# Mutating a nanobody against a Tol-Pal-associated thioesterase

The target is the Tol-Pal system-associated acyl-CoA thioesterase from Gammaproteobacteria, and the binder is a 118-residue nanobody (VHH).

Target sequence: MNNETAKKEFELQVRVYYEDTDAGGVVYHSHYLNFMERARTEWLRHIGFEQNALIEQDRILFAVRKVNIDFHKPALFNELLNIKTRIMHTRRASLVFEQIIFNQSKETICKAEIKIACLNSSTMKPEPIPENILLELN

Starting nanobody: QLQLVESGGGLVQAGGSLRLSCTASGSTLIMGWFRQGPGKEREFVASILGTGSATYYADSVKGRFTISRDNAKNTLYLQMNSLKSEDTAVYYCAAIGRILNTDWELHWGKGTRVTVSS

The site on the target spans helices (including Leu33, Asn34, Glu37 and Arg40), strands (Leu61 to Val64, Val67 and Leu119) and loops (Arg59 and Ser121 to Lys125). Numbering is sequential along each chain and follows no antibody scheme. All structures and binding effects here are computed rather than measured. Each variant is compared with its parent, the best design up to that point.

1. The first variant changes Asn101 to Gln and Leu106 to Ile, both in the binder's third hypervariable loop, CDR3. Asn101 hydrogen-bonds to target His31 and Asn34, while Leu106 rests on target Met124. If both mutations are made, predicted binding is far poorer, so the starting design remains the parent. The variant has no reliable placement on the target. A longer amide or a differently branched side chain may fit badly, but the two effects cannot be separated.

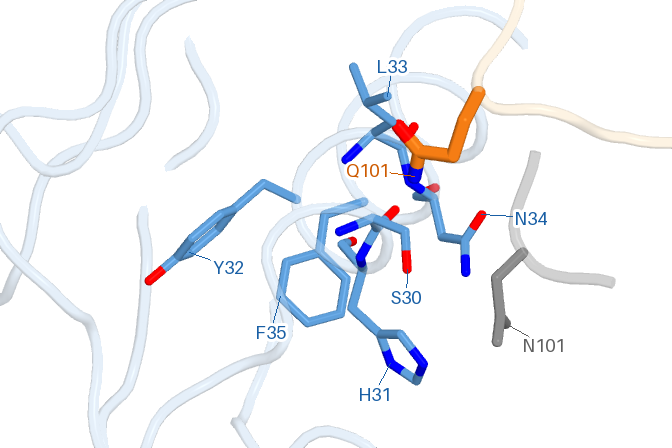
Asn101 to Gln, overlaid on the parent's pose near target His31 and Asn34, with the old side chain gray, the new one orange and target residues blue. The close-ups each come from a single predicted structure, whose polar contacts are dashed; some don't hold up in repeat predictions, and the text doesn't count them.

2. Arg98 to Thr shortens a CDR3 residue that only grazes target Glu37. Predicted affinity is greatly diminished versus the parent, and the mutation is dropped. The resulting complex is too uncertain to inspect. So slight a contact hardly explains the loss, although arginine may attract the glutamate at a distance or support the loop's shape.

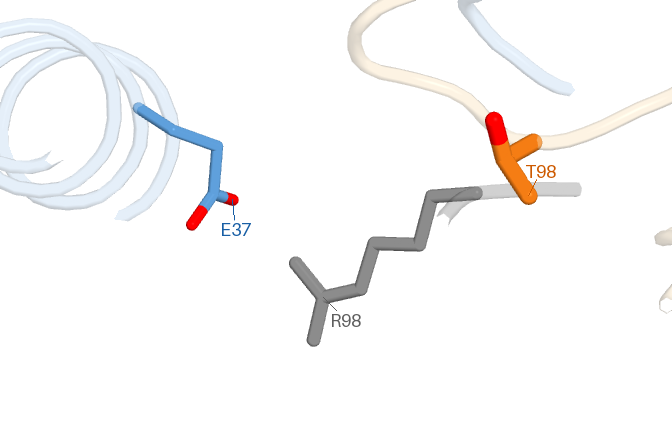
Arg98 to Thr, shown with target Glu37.

3. Arg98 to Tyr puts a large aromatic residue at the same position, again replacing the light touch on target Glu37. According to the prediction, this makes the binder far worse at holding the target, and Arg98 stays. No dependable binding mode emerges. Since neither a small nor a large neutral residue substitutes, the positive charge may be what matters.

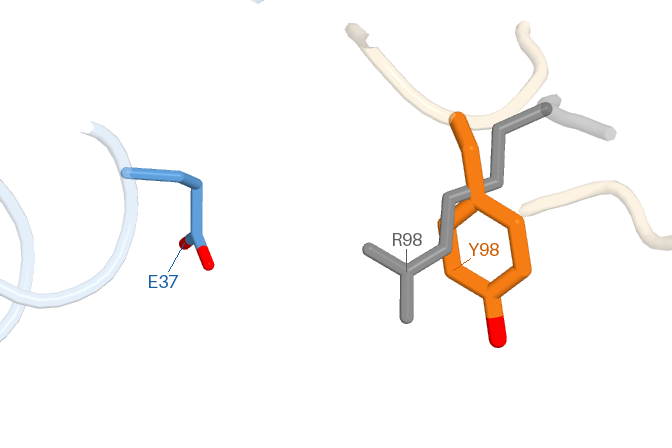
Arg98 to Tyr, shown with target Glu37.

4. Ala94 to Tyr enlarges a residue at the base of CDR3 whose methyl group sits against target Met124. Introducing it is predicted to decrease affinity sharply, so the parent is kept. The nanobody can no longer be placed with confidence. A plausible reason is that the ring takes up space the methionine needs.

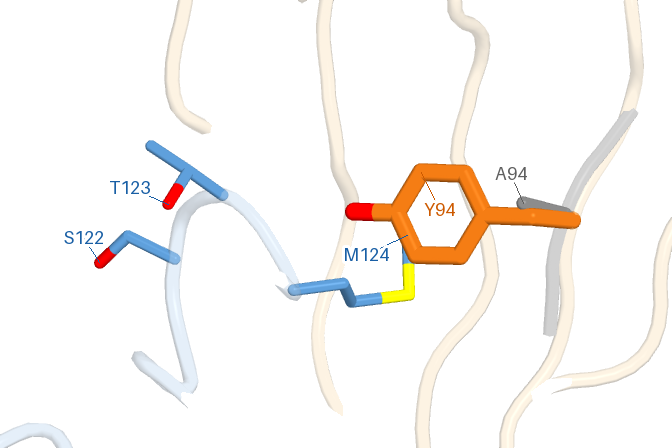
Ala94 to Tyr, overlaid on the parent's pose beside target Ser122, Thr123 and Met124.

5. Tyr56 to Pro alters the binder strand just after CDR2. The tyrosine hydrogen-bonds to target Arg59 and lies against both that arginine and target Ser122. Our model suggests that the mutation severely hinders recognition, and it is set aside. There is no trustworthy pose, but proline lacks the aromatic ring and hydroxyl, and it may also distort the strand.

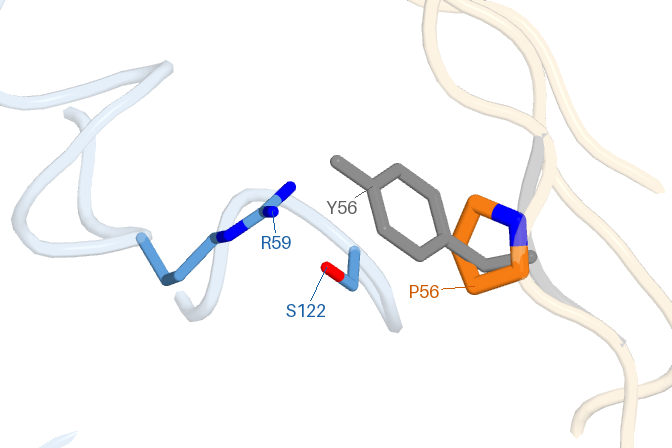
Tyr56 to Pro, overlaid on the parent's pose near target Arg59 and Ser122.

6. Ile30 to Leu moves a methyl branch at the end of CDR1, where isoleucine touches target Leu61, Ser121 and Met124. If this mutation is made, binding is expected to be poorer, so Ile30 is retained. The modelled orientation is uncertain. Because the two residues match in size and are both hydrophobic, shape probably matters here.

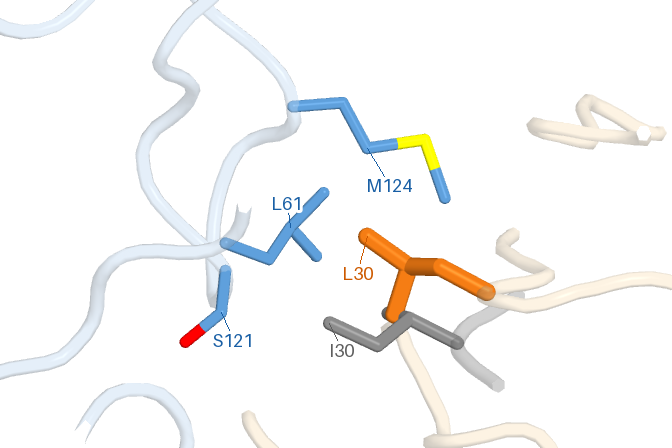
Ile30 to Leu, with target Leu61, Ser121 and Met124.

7. This variant pairs Tyr56 to Glu with Trp104 to Arg. Tyr56 contacts target Arg59 and Ser122, and Trp104 in CDR3 shares a backbone hydrogen bond with target Val64. Computed affinity falls far below that of the parent, which stays in place. No convincing complex forms in the model. Glutamate could in principle pair with Arg59, and arginine has the same backbone groups as tryptophan, so losing either ring or adding either charge may be responsible.

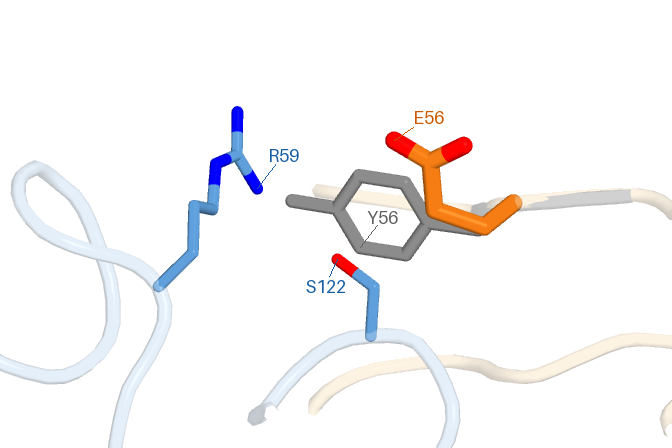
Tyr56 to Glu, overlaid on the parent's pose near target Arg59 and Ser122.

8. Ala54 to Asp in CDR2 comes with Glu105 to Tyr in CDR3. Ala54 has no consistent contact with the target, and Glu105 lies against target Val64. According to the prediction, the pair makes the binder far better at holding the target, and this variant becomes the parent. Asp54 forms a salt bridge with target Arg59, while Tyr105 keeps the contact with Val64. Binder Tyr56 trades its packing against Arg59 for target Thr123, and binder Thr102 reaches target Leu33. Both mutations make chemical sense, since one pairs opposite charges and the other replaces a charge with a ring beside a hydrophobic residue, but neither can be credited alone.

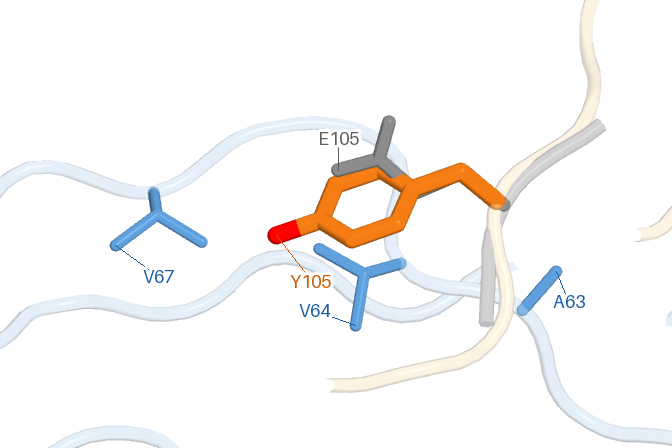
Glu105 to Tyr, with target Ala63, Val64 and Val67.

9. Asp54 to Gln and Asp103 to His replace two of the binder's acids. Asp54 pairs with target Arg59, while Asp103 forms a salt bridge with target Arg40 and touches target Val64 and the like-charged Glu37. Introducing both decreases predicted affinity, and the aspartates are kept. Gln54 and His103 hydrogen-bond to the same arginines, and the histidine touches target Leu33 and Val64. Trading salt bridges for hydrogen bonds probably costs more than is saved by easing repulsion from Glu37, though each mutation's share is unknown.

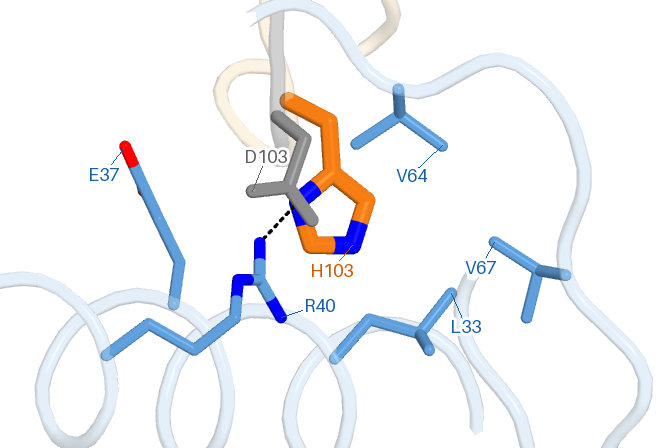
Asp103 to His, with target Leu33, Glu37, Arg40 and Val64.

10. Tyr56 to Lys is combined with Trp104 to Ile. In this parent, Tyr56 lies against target Ser122 and Thr123, and Trp104 makes its backbone bond to target Val64. Our model suggests that the pair strongly hinders recognition, so neither is carried forward. The pose is too doubtful to give contacts. Lysine may repel nearby target Arg59, or one or both positions may need an aromatic ring.

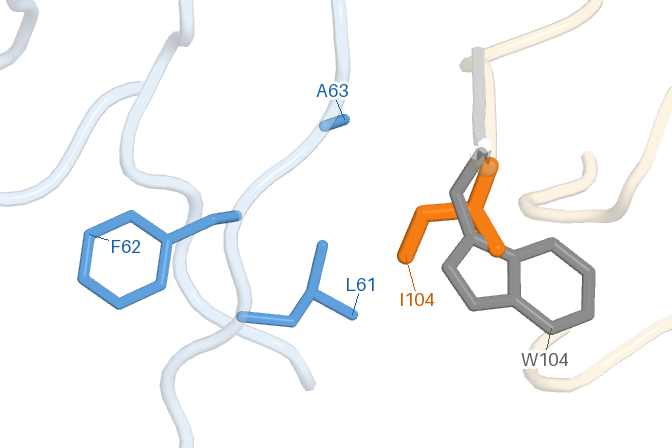
Trp104 to Ile, with target Leu61, Phe62 and Ala63.

11. Ala94 to Leu adds aliphatic bulk where the binder's alanine now only brushes target Met124. If it is made, modelled binding is poorer, and Ala94 stays. Leucine does pack against the methionine, but binder Thr102 loses its contact with target Leu33. Together with the tyrosine result, this suggests that bulk at the base of CDR3 disturbs how the loop sits.

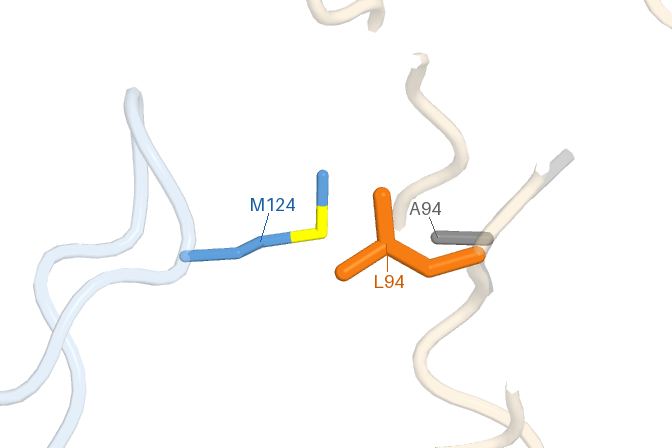
Ala94 to Leu, beside target Met124.

12. Asn101 to Ser shortens a CDR3 residue that, in the current parent, has only marginal contact with target Asn34. Predicted affinity is improved, and the variant becomes the new parent. Ser101 lightly touches target Ser30, Leu33 and Asn34. The larger change is next door, where binder Thr102 leaves Leu33 to settle against Asn34, gaining backbone and side-chain hydrogen bonds. The smaller residue probably helps by giving its neighbour room.

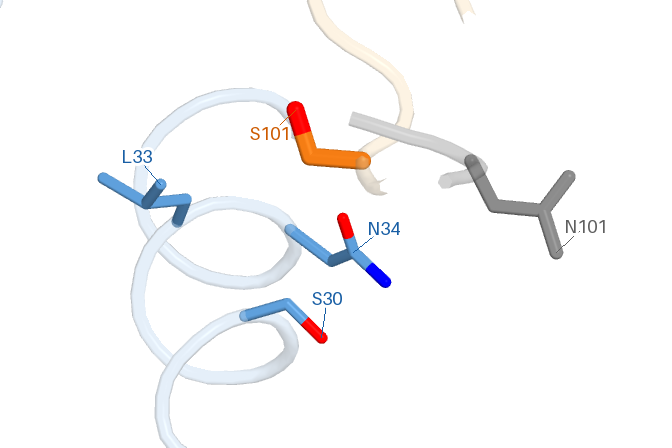
Asn101 to Ser, with target Ser30, Leu33 and Asn34.

13. Thr102 to Ser and Trp104 to Phe trim two CDR3 side chains. Thr102 packs and hydrogen-bonds with target Asn34 and Glu37, and Trp104 bonds to the backbone of target Val64. According to the prediction, the binder holds the target about as well as before, so the parent is unchanged. The hydrogen bonds all persist, although Ser102 no longer packs against Asn34. A hydroxyl at 102 and an aromatic ring at 104 appear sufficient, unless opposing effects cancel.

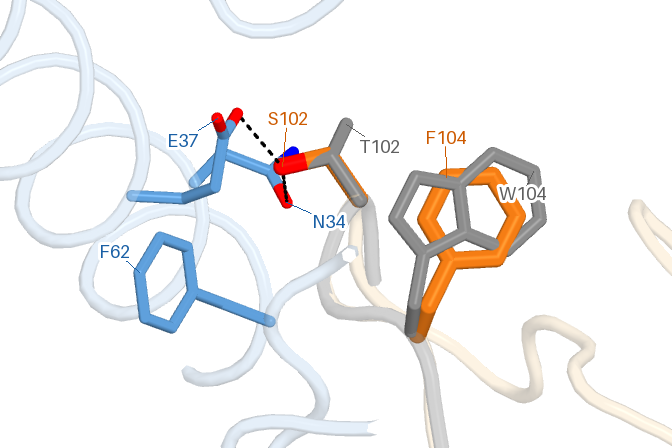
Thr102 to Ser and Trp104 to Phe, with target Asn34, Glu37 and Phe62.

14. Asp103 to Tyr, made alone, replaces the binder acid that pairs with target Arg40 and touches target Glu37 and Val64. Introducing it greatly decreases computed affinity, and Asp103 is retained. The ring reaches target Leu33, Glu37, Val64 and Val67, but the salt bridge is gone. Binder Thr102 also loses its backbone bond to target Asn34 and its hydrogen bond to Glu37. Broader packing apparently cannot replace this polar network.

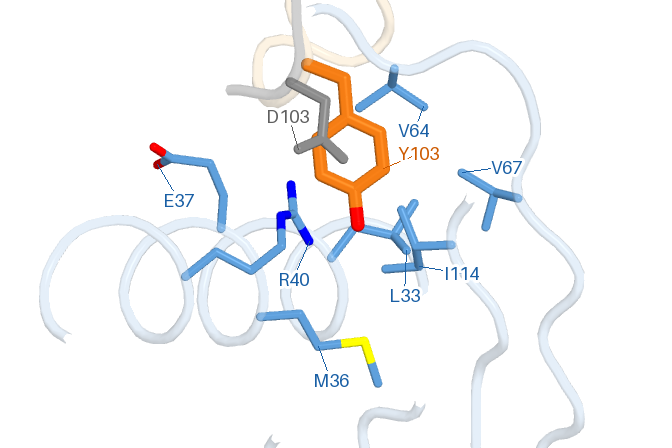
Asp103 to Tyr, with target Leu33, Glu37, Arg40, Val64 and Val67.

15. Leu106 to Tyr enlarges a CDR3 residue that skims target Ala63 and Met124. Our model suggests that this greatly hinders recognition, and Leu106 stays. Tyrosine packs against target Leu119 and Met124 and hydrogen-bonds to the Met124 backbone, while binder Ile96 also reaches Leu119. These added contacts do not explain the loss, though crowding around the methionine is one possibility.

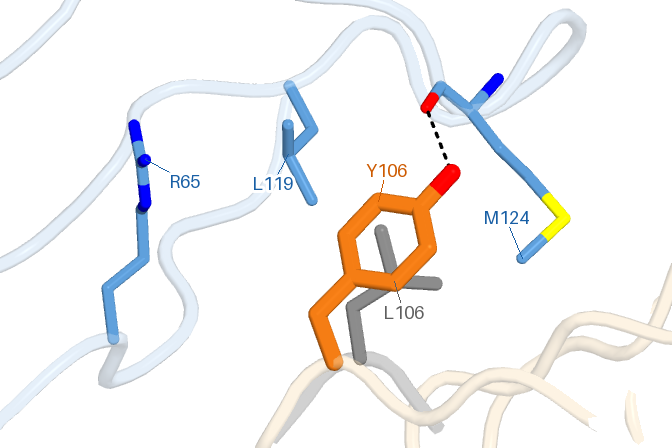
Leu106 to Tyr, with target Arg65, Leu119 and Met124.

16. Ile99 to Gly removes a CDR3 side chain that has no lasting contact with the target. If it is made, binding is predicted to be better, and the mutation is carried forward. Gly99 makes no regular contact either, but binder Phe34 now touches target Lys125, and binder Thr102 stops packing against target Glu37. The benefit is presumably indirect, perhaps because glycine permits a more relaxed turn in the loop.

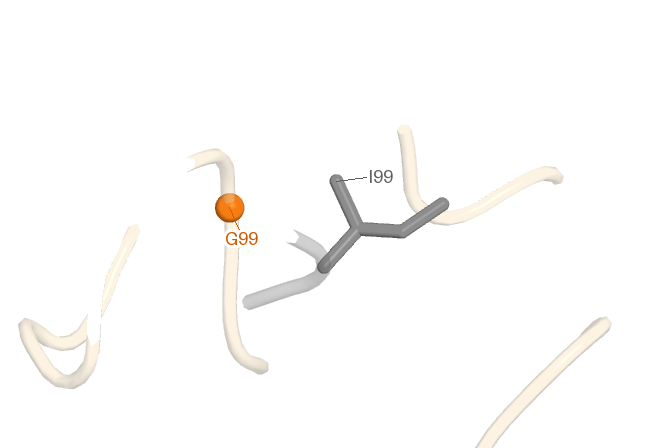
Ile99 to Gly, with no target residue close enough to be drawn.

The best design overall carries Ala54 to Asp, Ile99 to Gly, Asn101 to Ser and Glu105 to Tyr. It is predicted to bind far better than the starting nanobody, and its interface is modelled with confidence.

Final nanobody: QLQLVESGGGLVQAGGSLRLSCTASGSTLIMGWFRQGPGKEREFVASILGTGSDTYYADSVKGRFTISRDNAKNTLYLQMNSLKSEDTAVYYCAAIGRGLSTDWYLHWGKGTRVTVSS

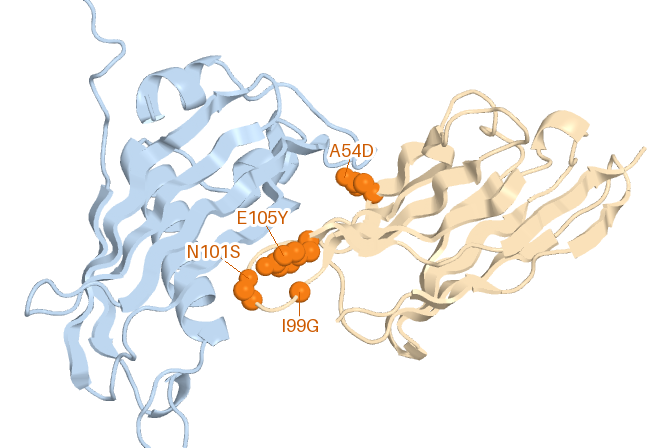
The whole final complex, with the target pale blue, the binder pale orange and the side chains that differ from the start as orange spheres.

The predictions favor a binder that surrounds target Met124 with a snug hydrophobic surface, built from Ile30, Phe34, Ile96 and a small Ala94, with Leu106 nearby. Binder Phe44 and Tyr56 cover target Ser122 and Thr123, and binder Ser47 hydrogen-bonds to the Ser122 backbone. Acids at binder positions 54 and 103 meet target Arg59 and Arg40. In CDR3, the favored pattern is glycine at 99, serine at 101, a hydroxyl at 102 for target Asn34 and Glu37, and aromatic residues at 104 and 105, with the backbone of 104 bonded to target Val64. The evidence for 54, 102, 104 and 105 comes only from paired mutations.

The predictions disfavor extra bulk at binder positions 94 and 106, altered branching at 30, and replacing Tyr56, Arg98 or Asp103. A larger side chain can add contacts and still lower predicted affinity, so on this target it appears better to preserve the charge pairs and leave CDR3 room to make its hydrogen bonds.